Client: The target is a DUF503 domain-containing protein from Actinomycetota, with this sequence: MYAAALRLEIRIPEARSLKDKRRIVKGLMGSLAGAFPVAVSEVGFQDQWQRATLGAALVAPQAGQLERIIHSVQHALRERPDIELLEVGISYLEER

The starting minibinder is: MSEKEMKEFILRFAKMALEKIKKDPEDRLKYLMAFMLIKKLVSDSPEVQKAFKEFADLLKKVNDKEEPSEEEFKKLREALEKLIALAEKELSQ

Backbone model:
């Protein structure tokens, strides 16, 4: 059994207010949680218009499955025209 | 798997993340992993909610900085330790 956490640093260049940013981020988190077997939360820069740090976490029975889901999440984020993916940090745990 | 068994499983991973943090106290990604795991265990108890908010607020401060201090990481680790202990206590009830 494997667990992973993703730190997703994003920029939202078209956000024009904190309210606007929060709407975009809420939609993004809902989209990720709906498309992938991941829990998602905003964990940094909550008070900035054009920045957010998202945390995502998942578990999988095999490392290959975990890696495929992580790759798919990153791909989906990079295809979005309304955000800029600045950095991805990834951490793993294995329970034997 | 029962709900209790699932929560015990999640708690074990949260504890594993804490053990990694003890060896590498400034590993931000392990704190993030612990946060996401323990969030699944947080009850409506006021004591647990307060401890979770304290941990979450400290994590936010660390995540917002490029170079958090050793003291900030120490406070974050201590807040996580407290929260895990409270979650474990409730799960055993």
């Amino acid at each position: 059994m494997y667990a992973a956490a993703l730190r997703l640093e994003i920029r939202i260049p078209e956000a024009r207010s904190l309210k606007d940013k929060r709407r975009i981020v809420k939609g993004l988190m809902g989209s990720l949680a709906g498309a992938f077997p991941v829990a998602v939360s905003e964990v940094g820069f909550q008070d900035q218009w054009q920045r957010a740090t998202l945390g995502a976490a998942l578990v999988a029975p095999q490392a290959g499955q975990l890696e495929r889901i992580i790759h798919s999440v990153q791909h989906a984020l990079r295809e979005r025209p309304d955000i800029e993916l600045l950095e991805v940090g990834i951490s793993y745990l294995e329970e034997r | 798997m029962s709900e209790k068994e699932m929560k015990e499983f999640i708690l074990r991973f949260a504890k594993m993340a804490l053990e990694k943090i003890k060896k590498d106290p400034e590993d931000r990604l392990k704190y993030l992993m612990a946060f996401m795991l323990i969030k699944k265990l947080v009850s409506d108890s006021p004591e647990v909610q307060k401890a979770f908010k304290e941990f979450a607020d400290l994590l936010k401060k660390v995540n917002d900085k490029e170079e958090p201090s050793e003291e900030e990481f120490k406070k974050l680790r201590e807040a996580l330790e407290k929260l895990i202990a409270l979650a474990e206590k409730e799960l055993s009830q």

Consultant: Every structure and binding effect discussed here is inferred by computation, and none is measured.

Client: What does L29→A do to the binder?

Consultant: It underperforms in silico. L29, on helix 2, lies against the target's R7, G89, I90 and S91, and with alanine no reliable binding arrangement emerges. A methyl group is probably too short to cover that patch. Leucine stays.

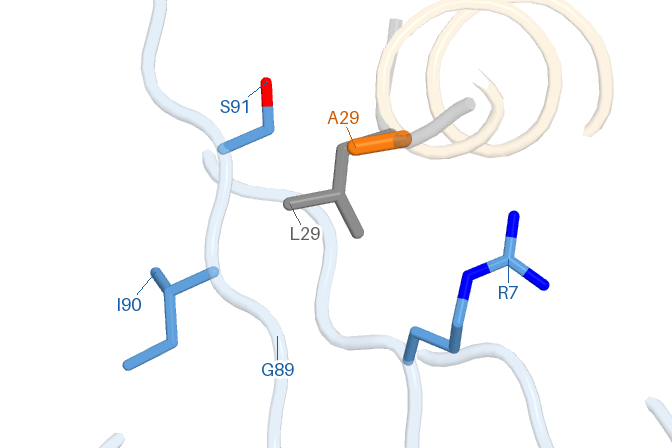
L29→A beside the target's R7, G89, I90 and S91, with the old side chain gray, the new one orange and target residues blue. These views use one predicted model apiece and draw its polar contacts as dashes; the text counts only contacts that most of the models share.

Client: And N63→I, on helix 3?

Consultant: That is a predicted gain, and it becomes the working design. Asparagine hydrogen-bonds to the backbone of the target's V43. Isoleucine instead rests against the target's R7 and makes a backbone hydrogen bond with it. The binder's neighboring D64 gains a salt bridge to R7 and a hydrogen bond to T53, though it also nears the like-charged E9. The benefit may come from both this rearrangement and nonpolar contact with arginine's long stem.

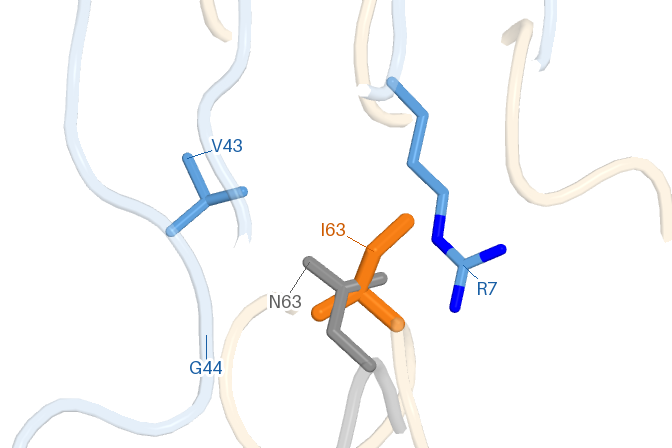
N63→I with the target's R7, V43 and G44.

Client: How about L29→N + K60→N?

Consultant: Predicted affinity is lower, so neither is kept. N29 hydrogen-bonds to the target's R7 and touches G89, but loses leucine's contact with I90 and S91. On helix 3, N60 only grazes the target's V43 and Q46, where lysine lay against them. The binder's D64 also loses its salt bridge, and F9 leaves the target's V59. Reduced nonpolar coverage at 29 is a plausible cause, but the two mutations can't be separated.

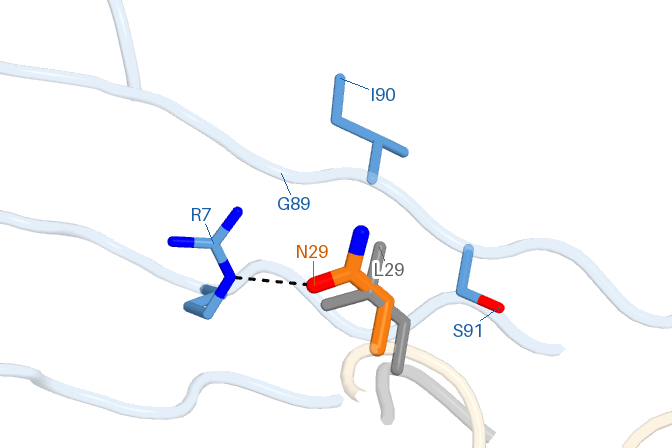
L29→N with the target's R7, G89, I90 and S91.

Client: What comes of M16→Q + K30→R?

Consultant: A large predicted loss, leaving no dependable model of the complex. In the working design, M16 on helix 1 leans on the target's E95, while K30 on helix 2 hydrogen-bonds to S91 and the Y92 backbone and lies along L93. Glutamine is more polar than methionine and arginine has a broader tip than lysine, so either could disturb the fit. Both are dropped.

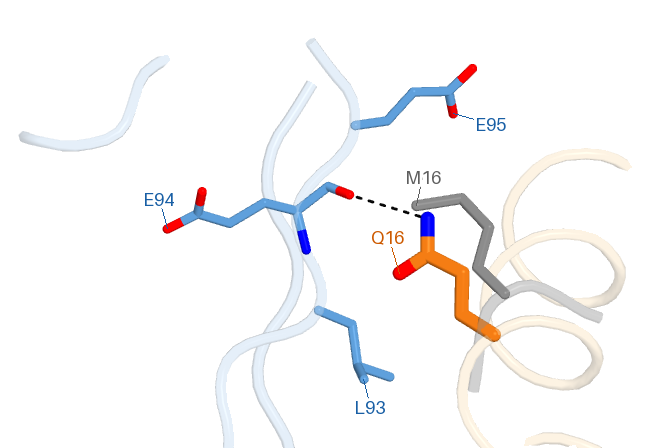
M16→Q with the target's L93, E94 and E95.

Client: What about M36→F?

Consultant: It underperforms badly in silico and is discarded. M36, on helix 2, spreads over the target's strand residues A39, V40, S41, G55, A56 and A57. With phenylalanine, the binder has no convincing placement. These mostly small residues probably let the helix sit very close, leaving too little room for a rigid ring.

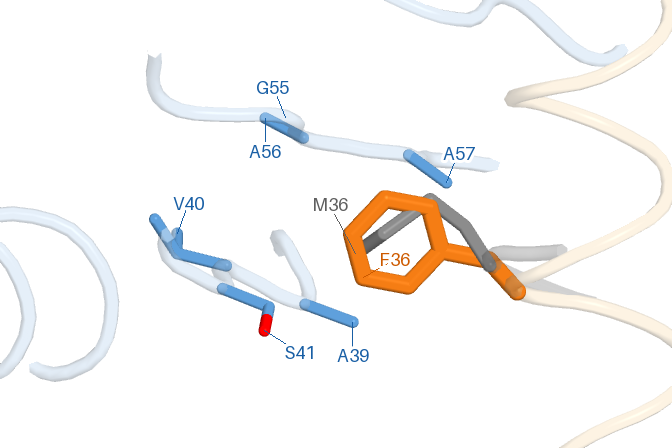
M36→F with the target's A39, V40, S41, G55, A56 and A57.

Client: And K60→A by itself?

Consultant: This one outperforms the working design in silico and replaces it. Lysine lies against the target's V43 and Q46, whereas alanine hardly reaches them, so the contacts don't explain the gain. Alanine's preference for helices may help.

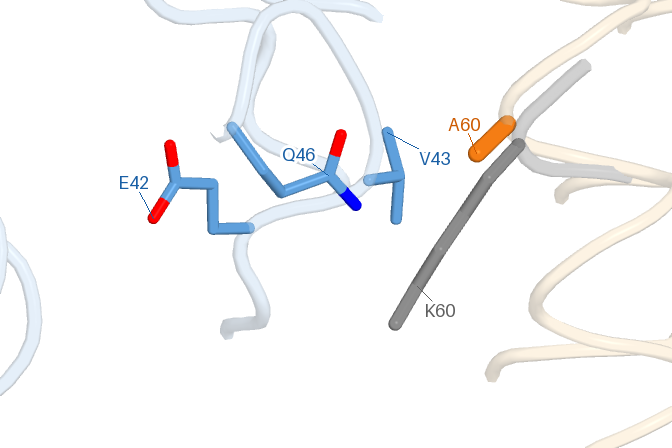
K60→A with the target's E42, V43 and Q46.

Client: How does R12→K + K39→N fare?

Consultant: Predicted affinity falls, and the pair is set aside. On helix 1, K12 preserves arginine's salt bridge to the target's E95. On helix 2, K39 hydrogen-bonds to the target's S41, but the shorter asparagine finds no lasting partner. That missing bond is the more obvious suspect, though neither mutation is tested alone.

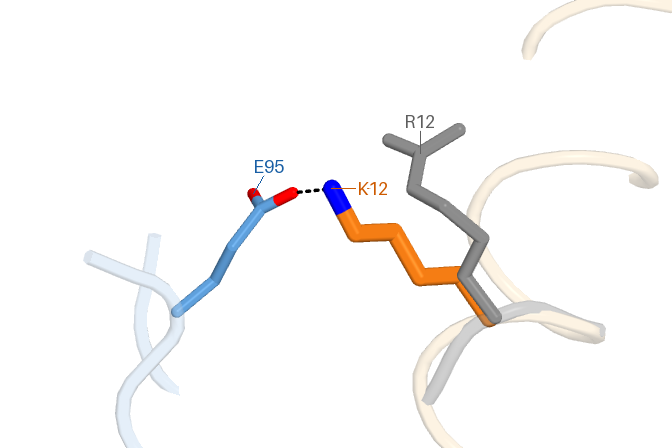
R12→K with the target's E95.

Client: What happens with F13→L + D64→M?

Consultant: The predicted loss is large, and no trustworthy complex forms. F13, on helix 1, covers the target's M1, Y2, A3, L93 and E95. D64, in the loop after helix 3, pairs with the target's R7 and hydrogen-bonds to T53 and the F45 backbone. Leucine offers less surface than the ring, and methionine can't reproduce those polar bonds, so either could be responsible. Neither carries forward.

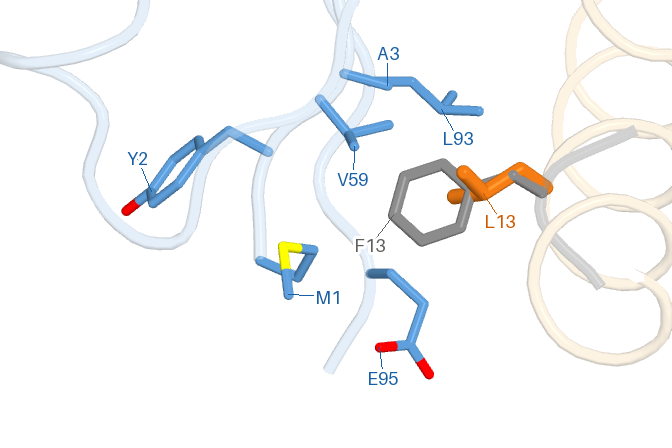
F13→L with the target's M1, Y2, A3, V59, L93 and E95.

Client: And F9→V + D64→N?

Consultant: Predicted affinity is higher, and both join the working design. On helix 1, V9 gives up most of phenylalanine's contact with the target's M1. N64 loses the R7 salt bridge and the bond to the F45 backbone, but still touches F45, keeps the T53 hydrogen bond and adds one to E9. A neutral amide may suit a spot beside glutamate better than an acid does, though the credit belongs to the pair. Elsewhere, the binder's F13 reaches the target's E94, and K30 loses its bond to the Y92 backbone.

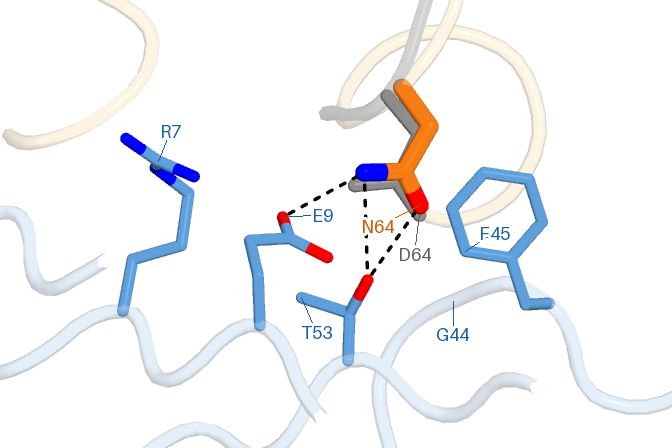
D64→N with the target's R7, E9, G44, F45 and T53.

Client: What does M33→S + L37→Y give?

Consultant: It falls far behind in silico, without a credible bound structure, and is dropped. Both positions are on helix 2. M33 nestles among the target's A4, A5, S91, Y92 and L93, while L37 just brushes V59. Serine would likely leave a gap in the middle of the interface, and tyrosine could crowd its surroundings.

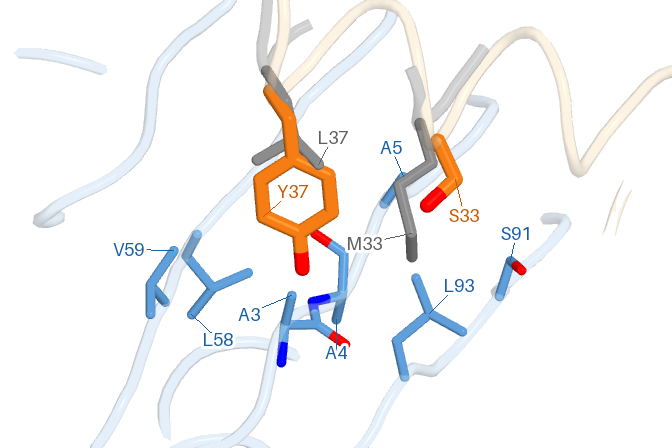
M33→S + L37→Y laid onto the earlier design's pose, with the target's A3, A4, A5, L58, V59, S91 and L93.

Client: What about L37→D alone?

Consultant: Again there is a large predicted loss, and the binder's position becomes uncertain. Leucine's faint contact with the target's V59 hardly explains that. Aspartate may put a charge in nonpolar surroundings or weaken helix 2, since it is a poor helix former. L37 remains.

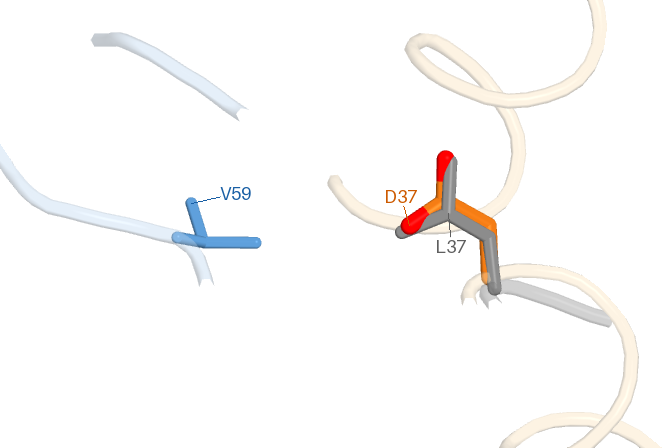
L37→D laid onto the earlier design's pose, with the target's V59.

Client: And the binder's S92→A?

Consultant: Predicted affinity is essentially unchanged. This helix 4 position has no consistent contact with the target as either residue, which fits the result. The working design keeps serine.

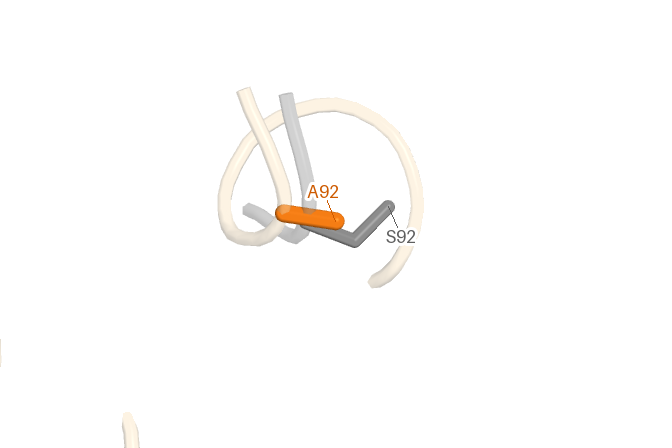
S92→A, with no target residue near enough to be drawn.

Client: How does I63→Q compare?

Consultant: It underperforms in silico, so isoleucine stays. I63 rests on the target's R7, whereas glutamine only skims R7, V43 and T53. The binder's N64 gains contact with G44 and a bond to the F45 backbone, but loses its bond to E9. Since isoleucine beats both asparagine and glutamine, this position seems to prefer a nonpolar side chain.

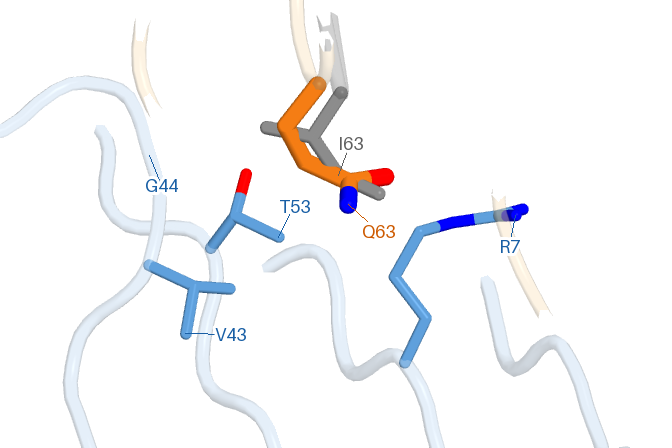
I63→Q with the target's R7, V43, G44 and T53.

Client: What is the effect of L59→K?

Consultant: Predicted affinity drops sharply, and it isn't kept. Both side chains make only glancing contact from helix 3 to the target's V43. The losses appear elsewhere: the binder's I63 leaves R7, N64 loses its bond to E9, and F13 leaves E94. Leucine may help hold the binder's helices in register, a job that a charged lysine would do poorly.

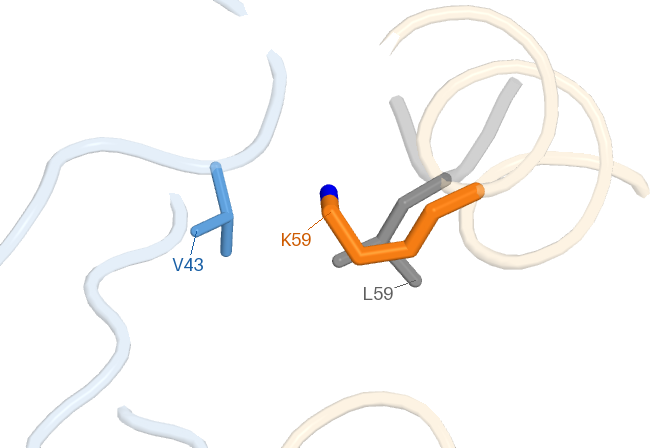
L59→K with the target's V43.

Client: And L29→R + K30→L?

Consultant: The pair underperforms by a wide margin in silico, yields no reliable complex and is dropped. Arginine would bring a positive charge to leucine's patch right beside the target's R7. Leucine at 30 can't make lysine's hydrogen bond to the target's S91. Either could account for the result.

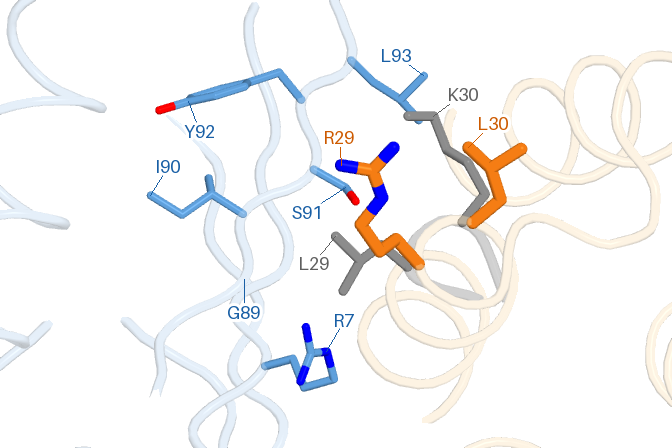
L29→R + K30→L with the target's R7, G89, I90, S91, Y92 and L93.

Client: What about L29→M + M36→V?

Consultant: Together they bring a predicted gain and become the working design. M29 keeps all of leucine's partners on the target and also reaches A5. V36 stays on A39, G55, A56 and A57 but releases V40 and S41. The binder's M6 now meets the target's V59 and L37 meets A57, while L32 leaves V43. A longer nonpolar chain at 29 and a compact one at 36 may seat the helix better, consistent with the earlier rounds, but neither mutation is isolated.

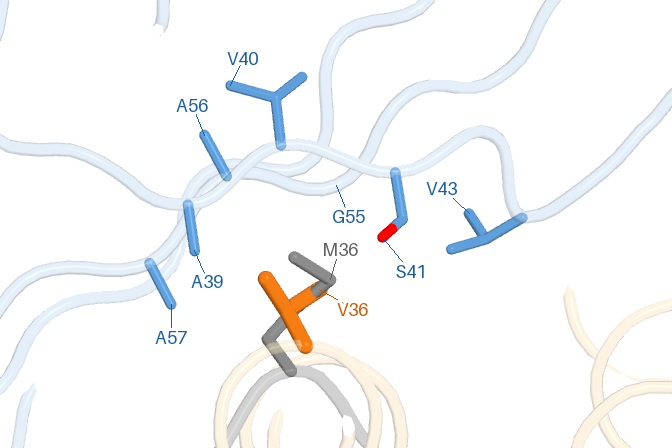
M36→V with the target's A39, V40, S41, V43, G55, A56 and A57.

Client: And K30→R on its own?

Consultant: Predicted affinity is lower, so lysine stays. Arginine keeps the hydrogen bond to the target's S91 and the contact with L93, and adds a bond to the Y92 backbone. The binder's L32 even regains V43. The contacts don't explain this loss, which shows that an extra hydrogen bond needn't mean a better design.

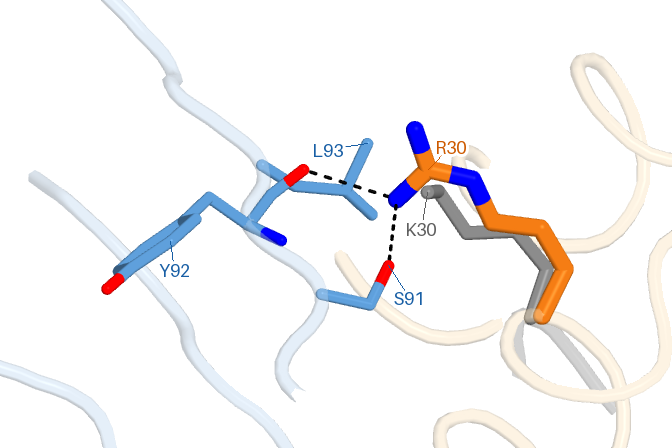
K30→R with the target's S91, Y92 and L93.

Client: How does M6→Y + L32→Q turn out?

Consultant: It is a large predicted loss, with no well-defined binding mode, and both are discarded. M6, on helix 1, touches the target's V59, and L32, on helix 2, lies over R7 and G55. Tyrosine may be too bulky, or glutamine too polar for a close-fitting spot.

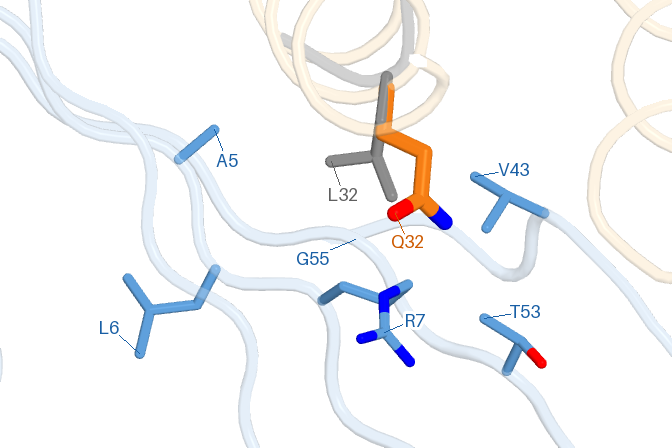
L32→Q laid onto the earlier design's pose, with the target's A5, L6, R7, V43, T53 and G55.

Client: Which design is best overall?

Consultant: The one carrying F9→V + L29→M + M36→V + K60→A + N63→I + D64→N. It far outperforms the start in silico, and its interface is confidently predicted. Its sequence is: MSEKEMKEVILRFAKMALEKIKKDPEDRMKYLMAFVLIKKLVSDSPEVQKAFKEFADLLAKVINKEEPSEEEFKKLREALEKLIALAEKELSQ

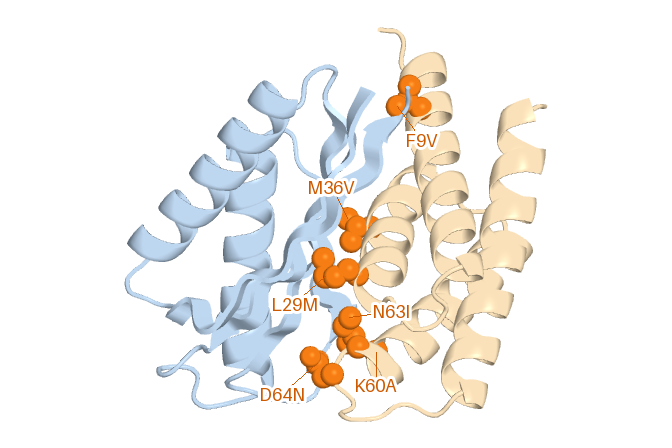
The whole final complex, with the target pale blue, the binder pale orange and side chains that differ from the start as orange spheres.

Client: So what does this target want from a binder?

Consultant: The predictions favor a largely nonpolar helix laid across the target's strands. On binder helix 2, that means leucine or methionine at 29, beside the target's R7 and G89 to S91, and valine or methionine at 36, over G55 to A57. L32, M33 and L37 complete that face. From helix 1, F13 and M16 cover the target's L93 and E95. The evidence for 13, 16, 32 and 33 comes only from their contacts and from paired mutations.

Around this center, the favored design has polar links from R12 to the target's E95, K30 to S91 and K39 to S41. Helix 3 does best with leucine at 59, alanine at 60 and isoleucine at 63 against the target's R7, followed by a neutral N64 bonding to E9 and T53.

The predictions argue against alanine at 29, a phenylalanine ring at 36, arginine at 30 and a polar amide at 63. They also disfavor aspartate at 37 and lysine at 59, where leucines with little target contact appear to matter a great deal.